Scientist: The target is a phage gp6-like head-tail connector protein from Brucellaceae, with this sequence: MVKLVTLEAVKRRQRIFHDDDDTDLDAMIEQASDIILNYINKSDPAWNDQTAPPLIQAAVLLQVGFMWANRGDADPLYAPADGYLDRRITSILYRYRKPVLA

The starting design is a 92-residue minibinder: SEAIQQEFPDDAEEVIHGLVGRELTEEEAEEVRRFLAAAREALRKGELDTDKKIRKLVKKHLGKLLNKEEIDTLVFFVGYLYDNARKMMAAD

Folding the sequences together gives this model.
């Protein structure tokens, strides 16, 4: 699975100063990265957590932030793992989308 | 370094247009230009290194344009873009 941002970047942005949730955060990074790559239809990215464009990395960080904020729900399945992206993120990613070619 | 300093406001502008999702009035477009110029200057000076500073600047120029959720989103994007730009400038 591809991670487009580092765990450190997520923890810095969310102001998390402990390691207690690192496994959950790593899973969220993988899911958010996969969701965004699927949205822009990029199946073979040359990107990693150092090379992804800044806007892509910021979009992944924001998606992880939504998942992190919603982690306190009683149902962990509430997390948007199934390709759902907030409309604010999809509006920003529009220029990166590639059409599916036959 | 100069290219990096131009790329930051260009990326921030794209986020603003994506959040708004409609054509801006001339007055709104002028406030966006003022925000971007101020953000570029703050990048050069290293003066957008906290969410509080970013939010203050966003609300000053764009508080009538963006709702609370859009402001929160822009603050998030600008913070990340700023940190990346400062890192690239330091490596330059």
């Amino acid at each position: 699975m591809v991670k487009l941002v580092t765990l450190e970047a997520v923890k810095r942005r969310q102001r998390i100063f402990h390691d207690d949730d690192d496994t959950d955060l790593d899973a969220m990074i993988e899911q958010a990265s996969d969701i965004i790559l699927n949205y822009i239809n990029k199946s073979d990215p040359a990107w990693n957590d150092q090379t992804a464009p800044p806007l892509i990395q910021a979009a992944v960080l924001l998606q992880v932030g939504f998942m992190w904020a919603n982690r306190g729900d009683a149902d962990p399945l509430y997390a948007p793992a199934d390709g759902y992206l907030d409309r604010r993120i999809t509006s920003i990613l529009y220029r990166y989308r590639k059409p599916v070619l036959a | 370094s100069e290219a990096i300093q131009q790329e930051f406001p260009d990326d921030a502008e794209e986020v603003i247009h994506g959040l708004v999702g409609r054509e801006l009035t001339e007055e709104e477009a002028e406030e966006v230009r003022r925000f971007l110029a101020a953000a570029r200057e703050a990048l050069r000076k290293g003066e957008l290194d906290t969410d509080k500073k970013i939010r203050k600047l966003v609300k000053k120029h764009l508080g009538k344009l963006l709702n609370k959720e859009e402001i929160d989103t822009l603050v998030f994007f600008v913070g990340y873009l700023y940190d990346n730009a400062r890192k690239m400038m330091a490596a330059d």

Where does it sit on the target?

Colleague: On a largely helical surface that includes the target's nonpolar P54, L55, A58, L61, L62 and I92, along with its arginines R13, R87, R88 and R95. The binder meets it with helices 1 and 4. All structures and binding effects here are computed predictions, not measurements.

Scientist: With that design as the baseline, what does F76E in binder helix 4 do?

Colleague: It scores below the baseline. The phenylalanine rests against target R13, L61 and L62, whereas the glutamate variant cannot be placed reliably. A charge is probably a poor substitute for a ring beside those leucines.

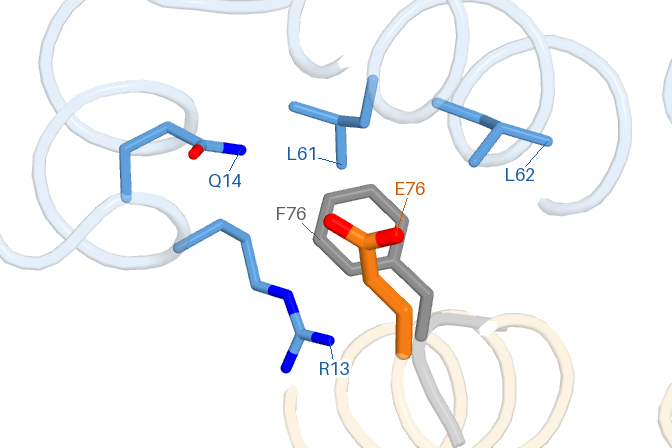
Binder F76E near target R13, Q14, L61 and L62, with the old side chain gray, the new one orange and target residues blue. In every panel, a dashed line is a polar contact in that particular model; some don't hold up in repeat predictions, and the text doesn't count them.

Scientist: What about E14S, in helix 1?

Colleague: The predicted effect is large and positive, so this becomes the baseline. Serine still touches target R95 but gives up the glutamate's salt bridge to it. The binder shifts: its D10 and G18 gain backbone hydrogen bonds with target R95 and S91, respectively, and its L19 meets S91, while its F76 leaves target L61. The smaller residue may allow a fit worth more than the lost charge pair.

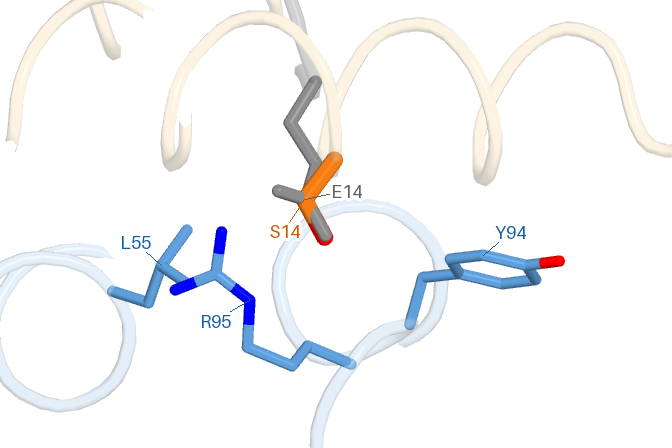
Binder E14S with target L55, Y94 and R95.

Scientist: And V20W, further along that helix?

Colleague: It underperforms badly in silico. Valine only grazes target R87, and with tryptophan no dependable arrangement of the complex emerges. The bulk may be hard to accommodate, but the contacts don't establish a cause.

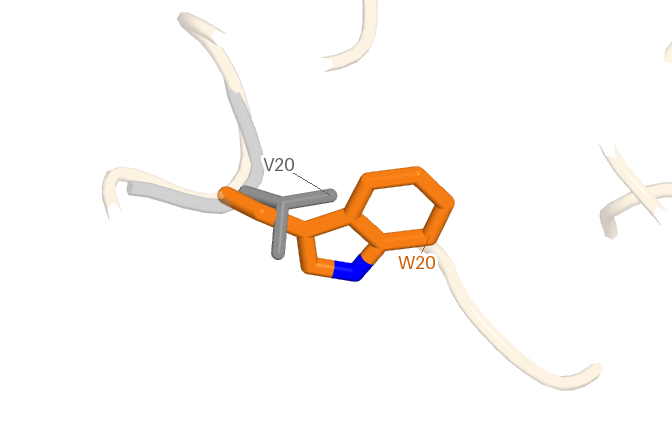
Binder V20W laid onto the earlier design's pose, with no target residue near enough to draw.

Scientist: How does N84H in helix 4 fare?

Colleague: It is predicted to be neutral, so asparagine stays. A glancing contact with target Q57 gives way to histidine lying against target P54, with no evident advantage.

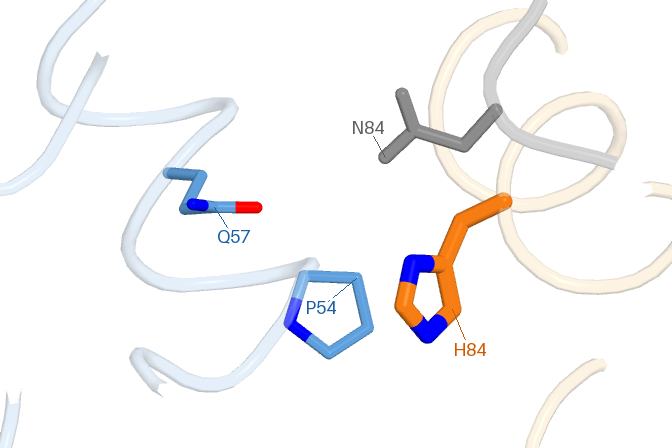
Binder N84H with target P54 and Q57.

Scientist: What happens with Y80V, a turn away?

Colleague: It outperforms the baseline in silico and is carried forward. Tyrosine touches target P54, Q57, A58 and L61 and hydrogen-bonds to Q57, while valine keeps just A58 and L61. Binder D51 and D83 gain salt bridges to target R13, and binder F76 trades target I92 for L61. Removing the large ring may let those acidic residues approach the arginine.

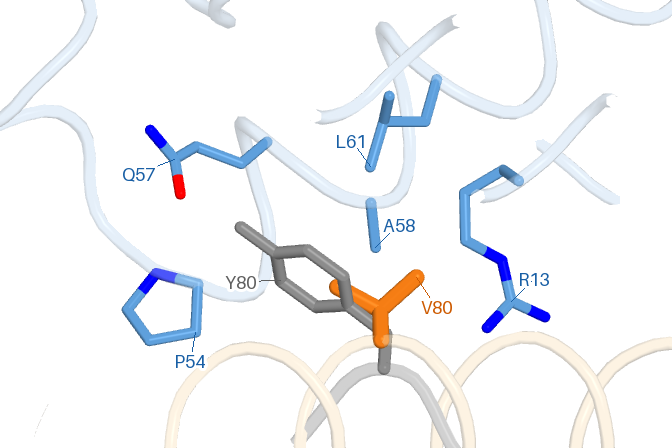
Binder Y80V with target R13, P54, Q57, A58 and L61.

Scientist: The next step is G18L, in helix 1. What is its effect?

Colleague: It is predicted to be strongly deleterious. Glycine makes a backbone hydrogen bond with target S91, and the leucine variant has no convincing placement. Such a close approach probably leaves little room for a large side chain.

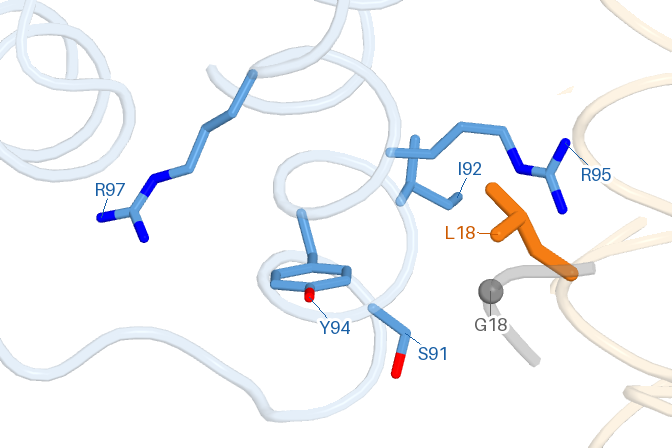
Binder G18L with target S91, I92, Y94, R95 and R97.

Scientist: And F77V, in helix 4?

Colleague: That scores above the baseline and joins E14S and Y80V. The ring lies against target L55 and A58, whereas valine contacts target I92. Binder V80 and N84 now reach target P54, and binder L81 reaches target L55. In exchange, binder D51, F76 and V80 lose target R13, L62 and L61, respectively. A compact nonpolar residue seems to let the helix settle differently on the patch.

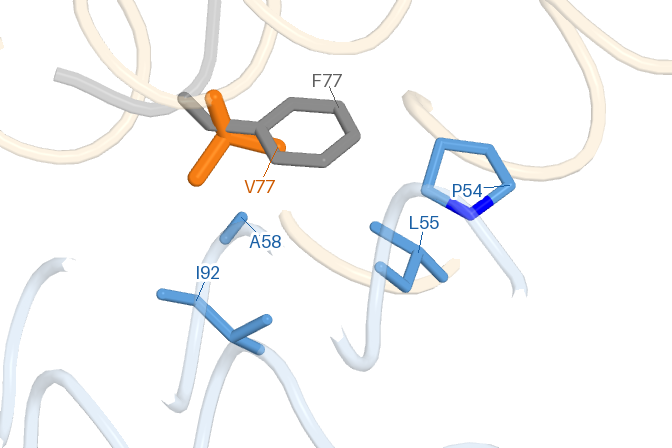
Binder F77V with target P54, L55, A58 and I92.

Scientist: What does D10Q do in helix 1?

Colleague: It scores level with the baseline and is not kept. Aspartate by now only brushes target R95, and glutamine makes no lasting contact, so there seems little to lose.

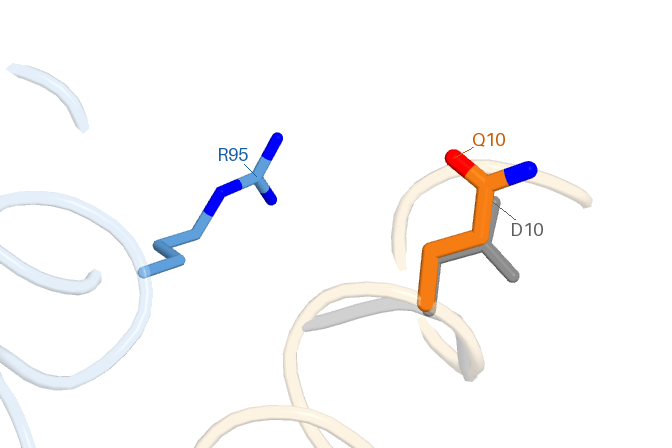
Binder D10Q with target R95.

Scientist: Back in helix 4, what about V80I?

Colleague: The predicted effect is neutral, and valine remains. Both side chains sit against target P54 and A58, so the extra carbon appears to fit without adding anything.

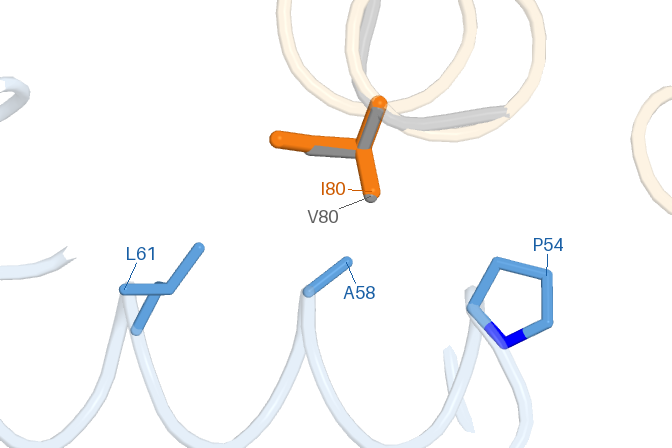
Binder V80I with target P54, A58 and L61.

Scientist: How about T73D, in the same helix?

Colleague: It scores far below the baseline. Threonine nestles against target R88 and I92. Aspartate keeps R88 and forms a salt bridge with it, but loses I92. Binder L19 and E69 also stop packing against target S91 and R88, respectively, although binder F76 regains target L62. The new charge pair apparently cannot repay the cost of a carboxylate beside nonpolar surface.

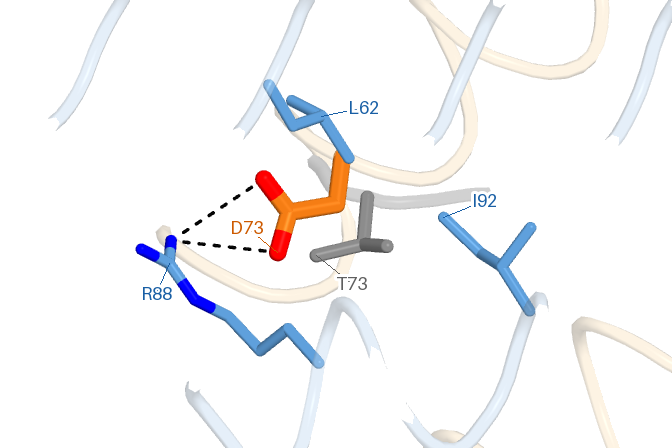
Binder T73D with target L62, R88 and I92.

Scientist: And E27K, in helix 2?

Colleague: It performs on a par with the baseline in silico and is left out. Neither residue engages the target persistently, which probably explains why reversing the charge matters so little.

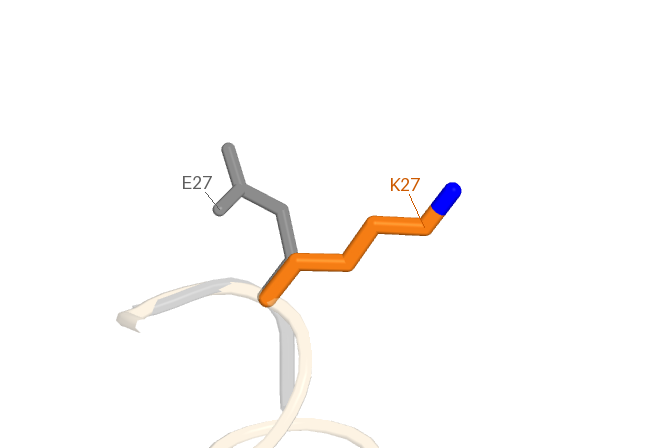
Binder E27K, with no target residue near enough to draw.

Scientist: What comes of V77R, in helix 4?

Colleague: The predicted effect is strongly negative. Valine touches target I92, while the arginine variant yields no trustworthy model of the complex. Both phenylalanine and valine face nonpolar target residues here, so a long, charged side chain is likely a mismatch.

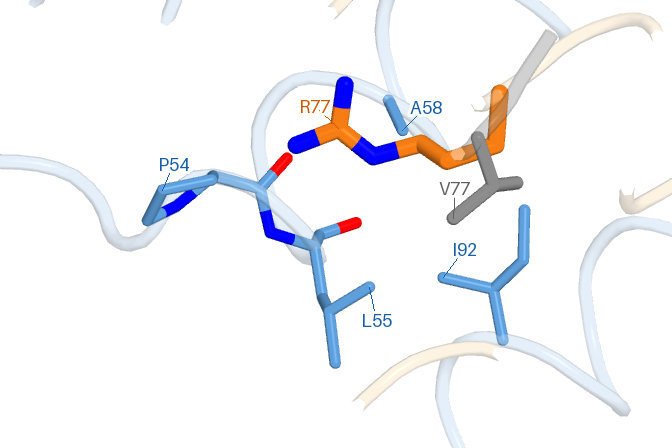
Binder V77R with target P54, L55, A58 and I92.

Scientist: And E69M, earlier in that helix?

Colleague: This substitution is predicted to be neutral, so glutamate stays. Methionine preserves the packing against target R88 without the salt bridge, suggesting that the charge is dispensable.

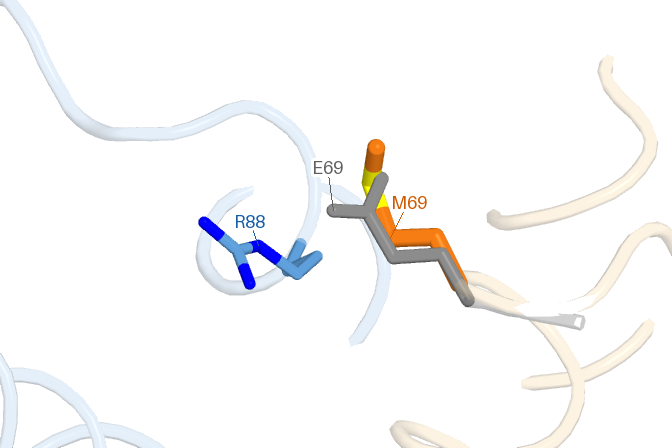
Binder E69M with target R88.

Scientist: How does D11Y in helix 1 compare?

Colleague: It scores about the same as the baseline and is not adopted. Aspartate touches target L55 and forms a salt bridge with target R95, while tyrosine lies against both and target P54. Binder F76 trades target A58 for L62, binder V80 trades target P54 for L61, and binder D83 pairs with target R13. The gains and losses may simply cancel.

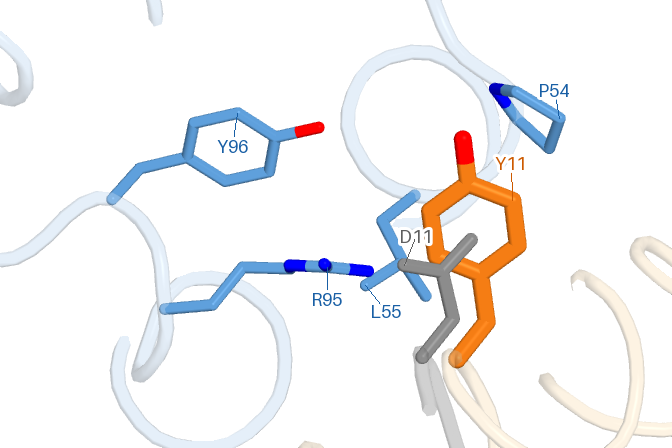
Binder D11Y with target P54, L55, R95 and Y96.

Scientist: What about T73S, in helix 4?

Colleague: It underperforms in silico. Serine keeps threonine's contact with target R88 but not with target I92, and binder S14 no longer packs against target R95. Aspartate also loses I92, which points to a role for threonine's methyl group.

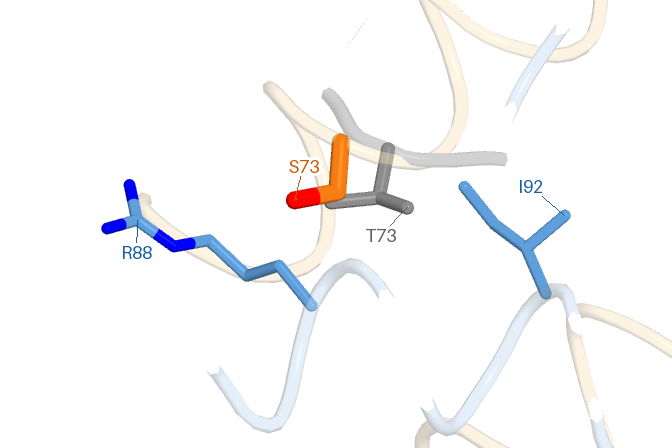
Binder T73S with target R88 and I92.

Scientist: And F76D, a turn further on?

Colleague: That step is predicted to be highly deleterious. The ring covers target R13, A58 and L61, whereas aspartate forms a salt bridge with R13 and touches target L62. Binder V80 moves from target P54 to R13 and L61, binder G18 loses its hydrogen bond to target S91, and binder T73 loses target I92. As with glutamate, an acid seems unable to replace the ring's broad nonpolar surface.

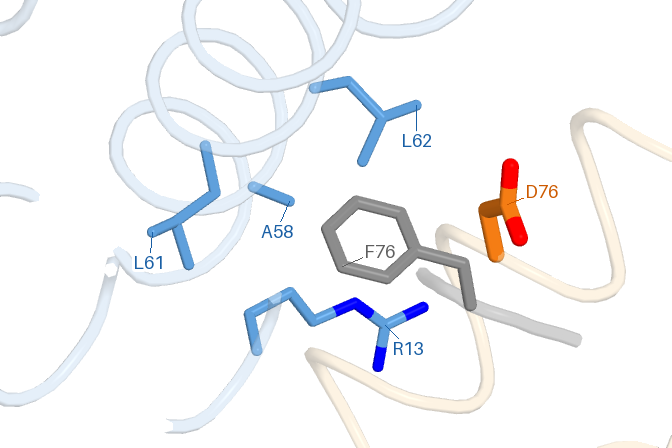
Binder F76D with target R13, A58, L61 and L62.

Scientist: Which design comes out best overall?

Colleague: The one carrying E14S/F77V/Y80V, which scores far above the start and has a confidently predicted interface. Its sequence is: SEAIQQEFPDDAESVIHGLVGRELTEEEAEEVRRFLAAAREALRKGELDTDKKIRKLVKKHLGKLLNKEEIDTLVFVVGVLYDNARKMMAAD

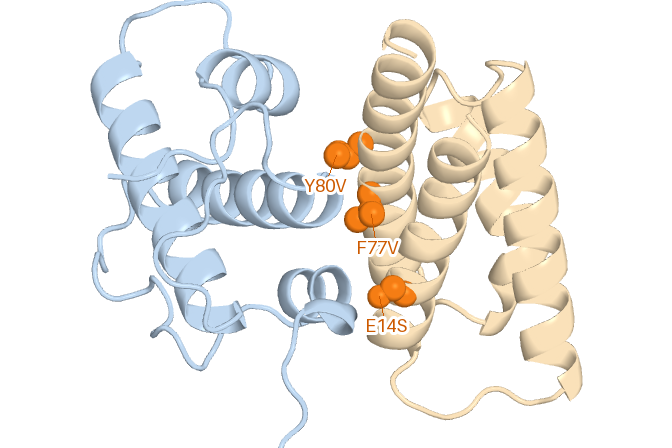
The whole final complex, with the target pale blue, the binder pale orange and the side chains that differ from the start as orange spheres.

Scientist: So what does this target want from a binder?

Colleague: The predictions favor a largely nonpolar face on binder helix 4. That means a ring at F76 against target R13, A58 and L61, threonine at 73 against target R88 and I92, and binder L81 against target P54 and L55. At binder 77 and 80 they favor smaller aliphatic residues over the original aromatics: valine at 77, and valine or isoleucine at 80.

On binder helix 1, they favor serine over glutamate at 14, beside target R95, and glycine at 18, beside target S91. Binder V15, H17 and L19 add contacts with target I92, Y94 and S91, respectively. Binder positions 10, 11, 27, 69 and 84 each tolerate the one alternative tried.

The predictions disfavor bulky replacements at binder 18 and 20, acids at 73 and 76, serine at 73 and arginine at 77. Although the site is rich in arginines, they favor preserving close nonpolar packing over trading it for a salt bridge.